# Antibody Fv substitutions against an MmcQ/YjbR family protein

The target was a bacterial MmcQ/YjbR family DNA-binding protein.

Target sequence: MPTNNFPFDLVRKLAMTLPNVVEGTVHGAPSWKLNGKLLACQAVHKSAEPNSLLVKMSPADRKQLLSAEPDTYYVTEHYANASVILVRLDQINSKALKSLLKTSWLFLSEE

Starting Fv, numbered sequentially along each chain: VH: QVQLVQSGAEVRKPGASVKVSCKASGDSFSKSSFSWVRQAPGQGLEWMGSIVPIFGTAAYAQKFQGRVTITADESTSTAYMELSSLRSEDTAIYYCARTSYYSSFFESWGKGTLVTVSS VL: DIQMTQSPSTLSASIGDRVTITCRASEGIYKQLAWYQQKPGKAPKLLIYKASNLQSGAPSRFSGSGSGTDFTLTISSLQPDDFATYYCQQIFDEVSTFGGGTKLEIK

The two are predicted to dock like this:
């Protein structure tokens, strides 16, 4: 695979600024976990678009994001009943991505 | 529908500091992003910095790094910008602007606070 | 910080004209660019977000285009209400920046 460093290099940089986040892999793709719980990973399921990030997200925040920024955030039928959201990395900026990852971190910290 | 109410006009001498407030109503304060943008008389817009109150960490333009401090008080739904070591070229209208924390487009603007720095 | 170069700085035009204002970023910002309109004594108003999306309530004669480093704001048929100063803003980086502005004046 050609290395398109921007989307996932930026995710790595921002995720690794969060306390107690550990980088790993899931199905050969980059992942980030907090205390053993998945925070985010490259979305590799066939229902996901290319360059998508899967992020752990409360159902309330997902509903808000899908409504407000439908060009950036989406969910597929495969993920409809999970507490996650899909992110089109070519549609998000670094400020929004940092905020999203930190929101996910807070959600997982309260579990 | 967010309304932003800024504190009143300020006059300061060179070398002093000024702190401008921006009180938000209508939407969740903690999950908003608040930015400070200034405009000197007859000049363009200058982005100074921003804060997301739930995270507490501010970002600053390089030009203002070391002189500006942006803070938020969730209990009063108020964002603050403090500019130190004032000079005459800091005379400007200072706007606060707000967007949701997952976006950077300024959907709401305060009316501005005139800060005049004169000797 | 990413620099935004906006041109022209002043543009004179007549009612009914097609007007084009450009903005160039010092590095690629994808489509993470906004356009604002500002009238004297007033705060700026958002017109266009993500380079090409018209803000709710903005007149349909405004359109935006571009990606990467080069962006354009177009007014298809200039109206009296459109005489104002226009600013682009990159919102790709956490540290945001504005272009220098374009003052659109009546010819």
């Amino acid at each position: 695979m050609p290395t398109n460093n921007f989307p996932f290099d930026l995710v790595r940089k921002l995720a690794m600024t969060l306390p107690n986040v550990v980088e790993g892999t899931v199905h050969g793709a980059p992942s980030w976990k907090l205390n053993g719980k998945l925070l985010a990973c490259q979305a590799v399921h066939k229902s996901a678009e290319p360059n998508s990030l899967l992020v752990k997200m409360s159902p309330a925040d997902r509903k808000q994001l899908l409504s407000a920024e439908p060009d950036t955030y989406y969910v597929t039928e495969h993920y409809a009943n999970a507490s996650v959201i899909l992110v089109r990395l070519d549609q998000i900026n670094s400020k929004a991505l940092k905020s999203l990852l930190k929101t996910s971190w807070l959600f997982l910290s309260e579990e | 529908q967010v309304q932003l109410v800024q504190s009143g006009a300020e006059v300061r001498k060179p070398g002093a500091s000024v702190k401008v407030s921006c009180k938000a109503s209508g939407d969740s304060f903690s999950k908003s992003s608040f930015s400070w943008v200034r405009q000197a008389p007859g000049q363009g817009l200058e982005w100074m910095g921003s804060i997301v109150p739930i995270f507490g960490t501010a970002a600053y333009a390089q030009k203002f790094q070391g002189r500006v401090t942006i803070t938020a008080d969730e209990s009063t739904s108020t964002a603050y910008m403090e500019l130190s070591s004032l000079r005459s070229e800091d005379t400007a209208i200072y706007y606060c602007a707000r967007t949701s924390y997952y976006s950077s487009f300024f959907e709401s603007w305060g009316k501005g606070t005139l800060v005049t720095v004169s000797s | 910080d990413i620099q935004m170069t906006q041109s022209p700085s002043t543009l004179s035009a007549s009612i009914g004209d097609r007007v084009t204002i450009t903005c160039r970023a010092s590095e690629g910002i994808y489509k993470q660019l906004a356009w604002y309109q500002q009238k004297p004594g007033k705060a700026p108003k958002l017109l266009i977000y993500k380079a090409s999306n018209l803000q709710s309530g903005a007149p349909s004669r405004f359109s935006g285009s571009g990606s990467g480093t080069d962006f354009t704001l177009t007014i298809s048929s200039l109206q009296p209400d459109d005489f104002a100063t226009y600013y682009c803003q990159q919102i790709f980086d956490e540290v945001s920046t504005f272009g220098g502005g374009t003052k659109l004046e009546i010819k």

All structures and effects described here were computed, and none was measured by experiment.

## Light-chain Y30W

Light-chain Tyr30, in CDR-L1, rested against target Phe6. The variant with tryptophan here was a poorer predicted binder than the starting design. The model could not place it reliably, so its contacts were unknown. The larger indole ring may have been hard to accommodate.

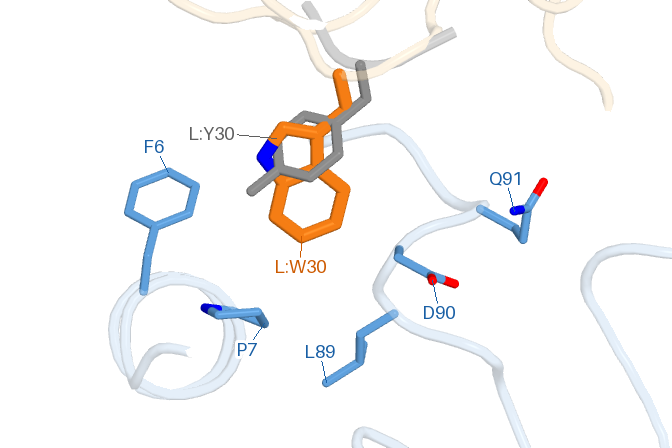
Light-chain Y30W near target Phe6, Pro7 and Asp90, with the old side chain gray, the new one orange and target residues blue. Dashes in these pictures mark polar contacts in a single prediction; a bond that most other predictions lack is treated as absent in the text.

## Light-chain K50Y

In CDR-L2, light-chain Lys50 formed a salt bridge with target Glu69 and hydrogen bonds to Thr72 and the Gln91 backbone. Substituting tyrosine was predicted to be deleterious. No dependable binding mode emerged, but a neutral ring could not have kept the salt bridge, a plausible cost.

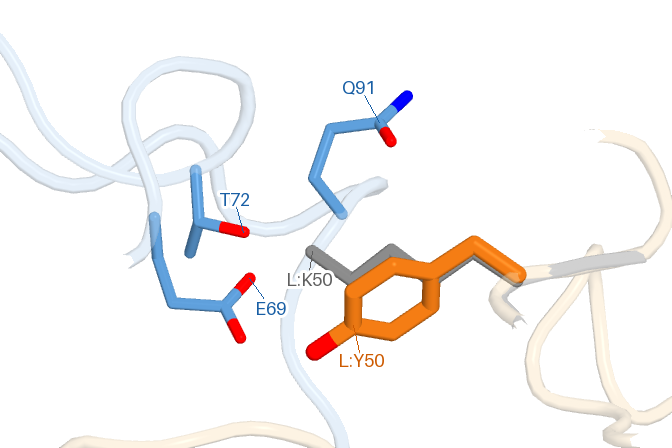
Light-chain K50Y laid onto the earlier design's pose, with target Glu69, Thr72 and Gln91.

## Heavy-chain F55P

Heavy-chain Phe55, in CDR-H2, lay across Ser99, Lys102 and Leu106 on a target helix. With proline in its place, the Fv was less likely to bind, by the model, and its position became uncertain. Proline probably lacked the reach to cover this patch and may also have distorted the loop.

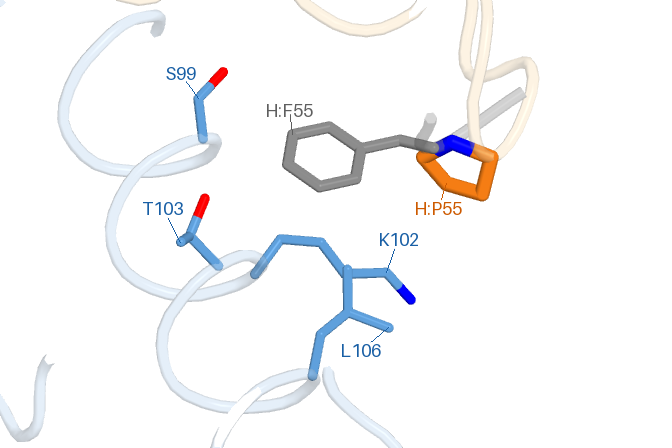
Heavy-chain F55P with target Ser99, Lys102, Thr103 and Leu106.

## Heavy-chain I54N + light-chain K50R

Heavy-chain Ile54, in CDR-H2, only grazed target Leu106, while light-chain Lys50 held its polar contacts with target Glu69, Thr72 and Gln91. The variant with asparagine and arginine at these positions was expected to be a weaker binder. It had no reliable placement. Arginine kept the charge but may have fitted the site less well, or asparagine may have been too polar beside a leucine. Neither substitution was tested alone.

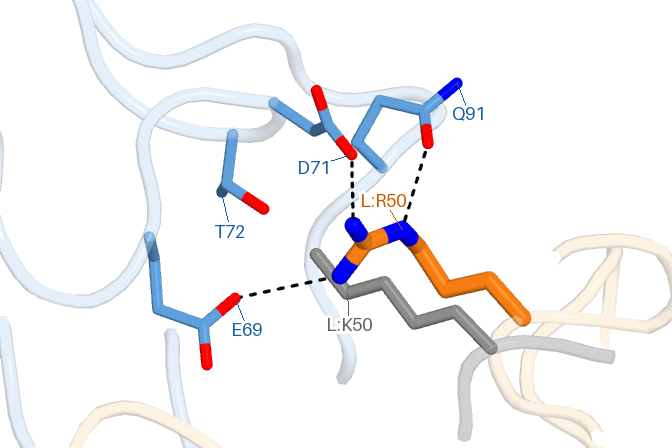
Light-chain K50R with target Glu69, Asp71, Thr72 and Gln91.

## Heavy-chain V52K + light-chain E94K

Heavy-chain Val52, in CDR-H2, brushed target Ser99. Light-chain Glu94, in CDR-L3, made a salt bridge with target Lys98 and a hydrogen bond from its backbone to Ser94. Changing both to lysine gave a poorer predicted binder, with no settled orientation on the target. Repulsion from the helix bearing target Lys95, Lys98 and Lys102 seemed likely, although the effects of the substitutions could not be separated.

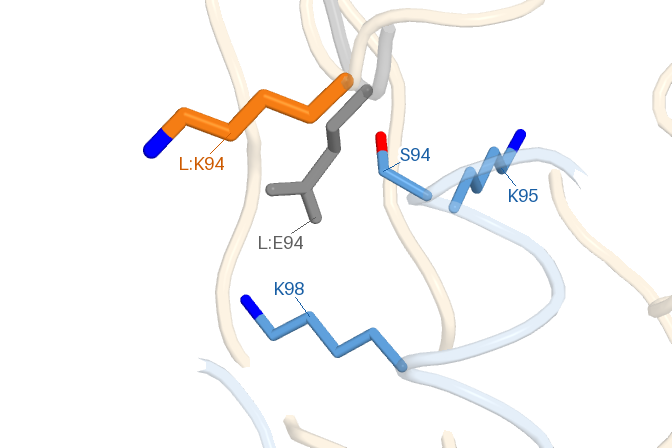
Light-chain E94K laid onto the earlier design's pose, with target Ser94, Lys95 and Lys98.

## Light-chain Y30F

This substitution removed the hydroxyl from light-chain Tyr30, the residue against target Phe6. It was predicted to be deleterious, and the starting design remained the current lead. The modelled complex was too uncertain to interpret. With tryptophan also disfavored, tyrosine's shape and hydroxyl may both have mattered, though its starting contact did not explain the preference.

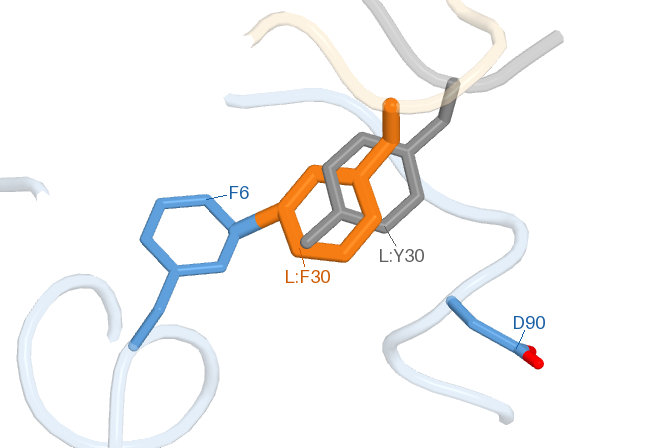
Light-chain Y30F with target Phe6 and Asp90.

## Heavy-chain T57D + Y102F

Heavy-chain Thr57, in CDR-H2, had marginal contact with target Lys102, and heavy-chain Tyr102, in CDR-H3, leaned on target Leu65 and Ala68. With aspartate and phenylalanine, respectively, the Fv was more likely to bind, by the model, and became the current lead.

Heavy-chain Asp57 formed salt bridges with target Lys98 and Lys102, while heavy-chain Phe102 nestled against target Leu65, Ser99 and Leu100. The carboxylate complemented a basic surface, and losing the hydroxyl probably let the ring settle among the leucines. Either substitution, or both, could have produced the gain.

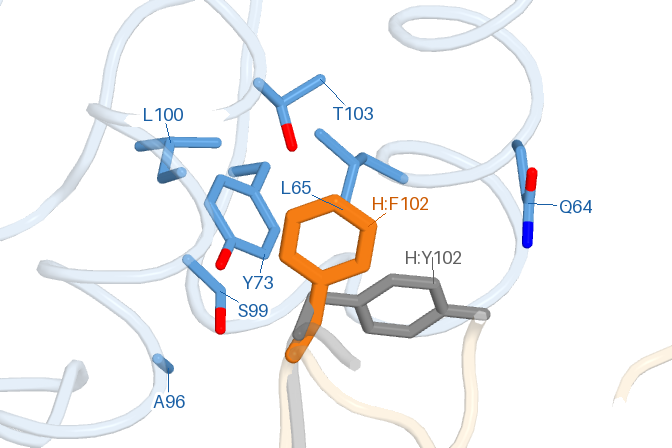
Heavy-chain Y102F with target Leu65, Ala96, Ser99, Leu100 and Thr103.

## Light-chain F92Q

In the current lead, light-chain Phe92 of CDR-L3 touched target Asn93 and hydrogen-bonded through its backbone to Ser94. Glutamine here was predicted to be neutral and was not carried forward.

The backbone bonds survived, which may explain the tolerance, since they did not require a particular side chain. Packing with target Asn93 disappeared, as did the contact of light-chain Tyr30 with target Asp90 and the bond from light-chain Glu94 to target Ser94.

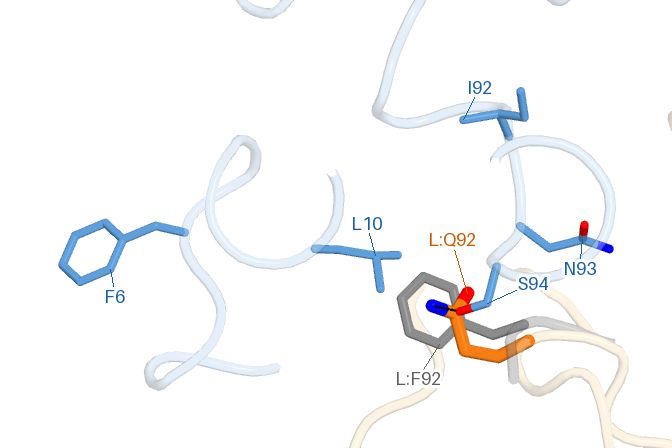
Light-chain F92Q with target Phe6, Ile92, Asn93 and Ser94.

## Heavy-chain Y101M

Heavy-chain Tyr101, in CDR-H3, packed against target Ser99, bonded to it through the backbone, and also hydrogen-bonded to Thr103. The methionine variant was expected to be a stronger binder and took over as the current lead.

Heavy-chain Met101 kept the backbone bond and lay along target Ser99 and Thr103. Heavy-chain Ser103 gained a backbone hydrogen bond to target Lys95, while light-chain Phe92 lost its packing with target Asn93. A flexible, nonpolar side chain may have seated the loop better on the helix, outweighing the lost bond to target Thr103.

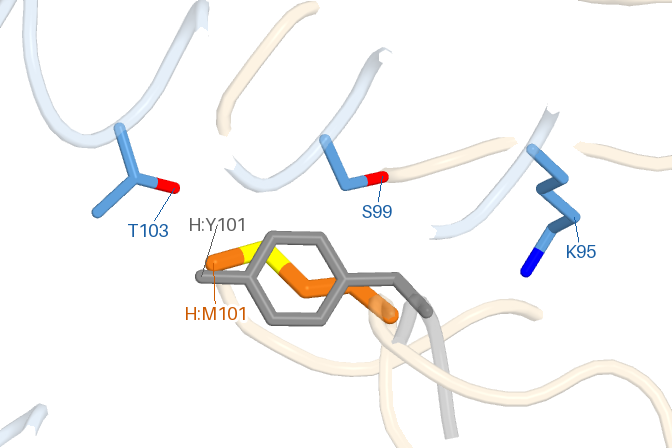
Heavy-chain Y101M with target Lys95, Ser99 and Thr103.

## Light-chain Q32Y

Light-chain Gln32, in CDR-L1, hydrogen-bonded to the target Gln91 backbone and to Asn93, against which it also packed. Tyrosine made the Fv a poorer predicted binder than the current lead.

The new residue bonded to the backbone of target Gln91 and Ile92 and covered both, along with Asn93, but the hydrogen bond to Asn93 was gone. Broader contact thus brought no benefit, perhaps because the smaller amide better suited this polar spot.

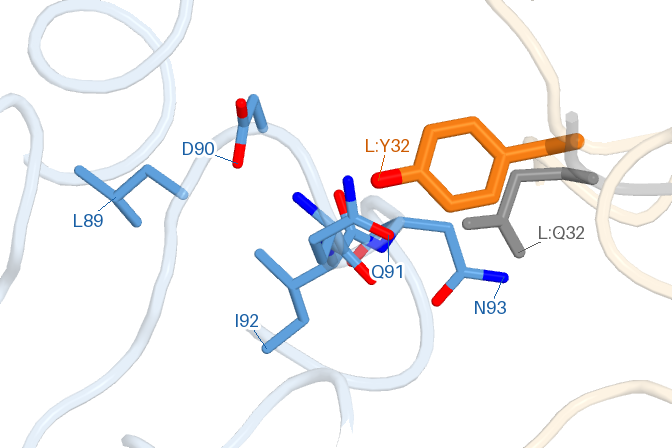
Light-chain Q32Y with target Asp90, Gln91, Ile92 and Asn93.

## Heavy-chain S104T

Heavy-chain Ser104, in CDR-H3, made only light contact with target Asn93 and Lys95 in the current lead. Threonine left the predicted binding about the same, so serine stayed. The bulkier residue pressed against target Asn93, but heavy-chain Ser33 lost its hydrogen bond to target Lys95. The gain and loss may have cancelled.

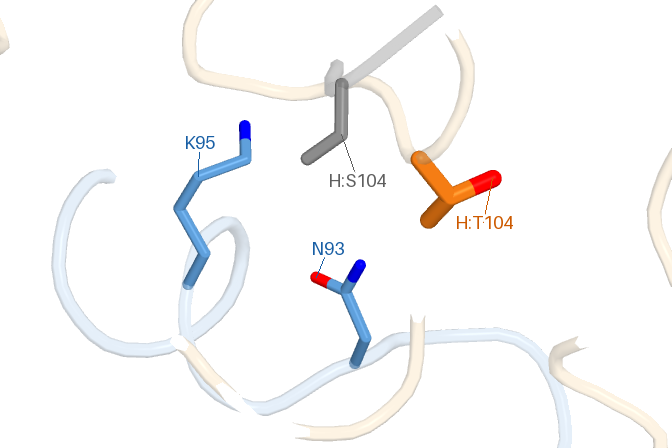
Heavy-chain S104T with target Asn93 and Lys95.

## Heavy-chain F55L

Heavy-chain Phe55 still spanned target Ser99, Lys102 and Leu106 when it was changed to leucine. The variant was less likely to bind, by the model.

Leucine retained contact with target Ser99 and Lys102 but fell short of Leu106, and a new backbone bond from heavy-chain Met101 to target Lys95 did not compensate. Together with the proline result, this suggested that the patch needed the reach and broad face of an aromatic ring.

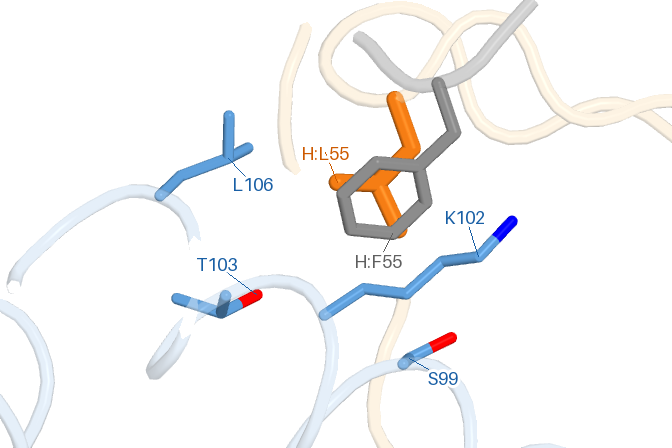
Heavy-chain F55L with target Ser99, Lys102, Thr103 and Leu106.

## Heavy-chain M101D

Heavy-chain Met101 lay against target Ser99 and Thr103, with its backbone bonded to Ser99. Aspartate was predicted to be strongly deleterious, and the model no longer found a trustworthy arrangement for the complex. A short, charged side chain would probably have lost the packing and been costly to shield from water, despite the lysines elsewhere on this helix.

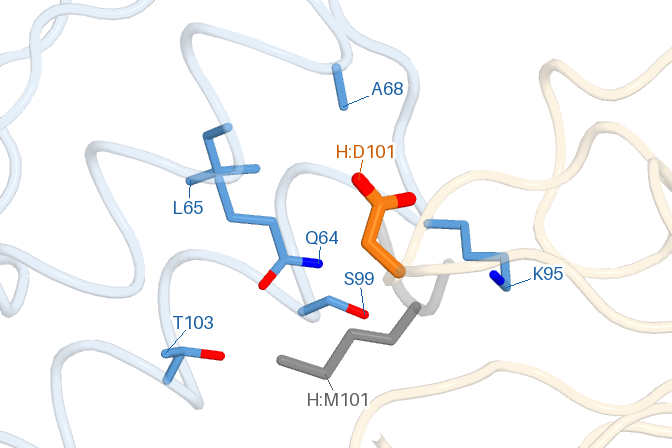
Heavy-chain M101D laid onto the earlier design's pose, with target Leu65, Lys95, Ser99 and Thr103.

## Heavy-chain M101P

Proline was next substituted for heavy-chain Met101, with its packing against target Ser99 and Thr103 and its backbone bond to Ser99. This variant was expected to be a much weaker binder than the current lead.

Proline merely skimmed target Gln64. The earlier contacts vanished, along with the backbone bond from heavy-chain Ser103 to target Lys95. With its constrained backbone and no amide hydrogen, proline probably disrupted the way CDR-H3 met the helix.

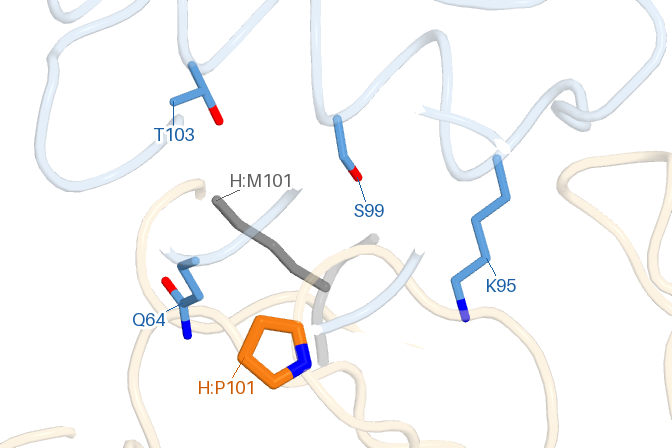
Heavy-chain M101P with target Gln64, Lys95, Ser99 and Thr103.

## Light-chain F92Q with heavy-chain Met101 present

Light-chain F92Q was tried again on the current lead, which now carried heavy-chain Y101M and in which light-chain Phe92 had only faint contact with target Asn93 and Ser94. This time the substitution was predicted to be beneficial, and the variant became the current lead.

Glutamine made equally faint contact. Light-chain Gln32 lost its hydrogen bond to target Asn93, and light-chain Lys50 lost its bond to the target Gln91 backbone, so the contacts did not explain the gain. The earlier neutral result suggested that the effect depended on the surrounding design.

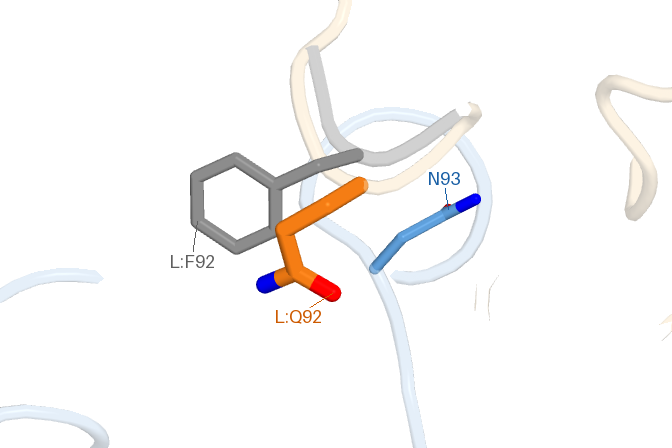
Light-chain F92Q with target Asn93.

## Light-chain D93S

Light-chain Asp93, in CDR-L3, sat at the fringe of the interface, just reaching target Ser94. With serine, the Fv was about as likely to bind, by the model, and the current lead was kept. Serine made no consistent target contact, suggesting that this side chain contributed little.

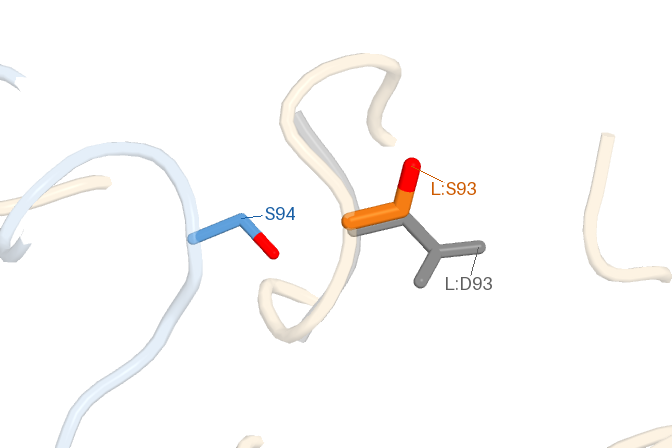
Light-chain D93S with target Ser94.

## The resulting design

The best design carried heavy-chain T57D + Y101M + Y102F and light-chain F92Q. It was a far better predicted binder than the starting Fv, and its interface was modelled with confidence.

Final sequence: VH: QVQLVQSGAEVRKPGASVKVSCKASGDSFSKSSFSWVRQAPGQGLEWMGSIVPIFGDAAYAQKFQGRVTITADESTSTAYMELSSLRSEDTAIYYCARTSMFSSFFESWGKGTLVTVSS VL: DIQMTQSPSTLSASIGDRVTITCRASEGIYKQLAWYQQKPGKAPKLLIYKASNLQSGAPSRFSGSGSGTDFTLTISSLQPDDFATYYCQQIQDEVSTFGGGTKLEIK

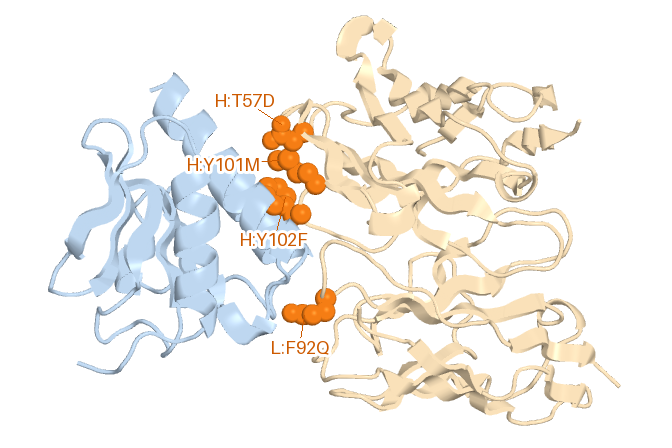
The whole final complex, with the target pale blue, the binder pale orange and side chains that differ from the start as orange spheres.

## What the predictions favored

On the target's Ser99 to Leu106 helical face, the predictions favored nonpolar side chains of suitable reach. Heavy-chain Phe55 covered target Ser99, Lys102 and Leu106, with heavy-chain Ile54 also against Leu106. Heavy-chain Phe102, introduced together with Asp57, met target Leu65, Ser99, Leu100 and Thr103. Methionine was the best residue tried at heavy-chain position 101, although its remaining contact in the final model was the backbone bond to target Ser99.

Complementary charges bordered this patch: heavy-chain Asp57 with target Lys102, light-chain Glu94 with target Lys98, heavy-chain Lys31 with target Asp61, and light-chain Lys50 with target Glu69. Hydrogen bonds completed the interface, from heavy-chain Ser33 and the Ser103 backbone to target Lys95, from heavy-chain Ser104 and the light-chain Ile91 backbone to target Asn93, and from light-chain Gln32 to the target Gln91 backbone. In the light chain, tyrosine was preferred at position 30 and, once heavy-chain Met101 was present, glutamine at 92.

The predictions most strongly disfavored aspartate or proline at heavy-chain position 101. They also argued against shrinking heavy-chain Phe55, placing tyrosine at light-chain position 32 or 50 and, on the evidence of a paired substitution, adding positive charge opposite the target's lysines.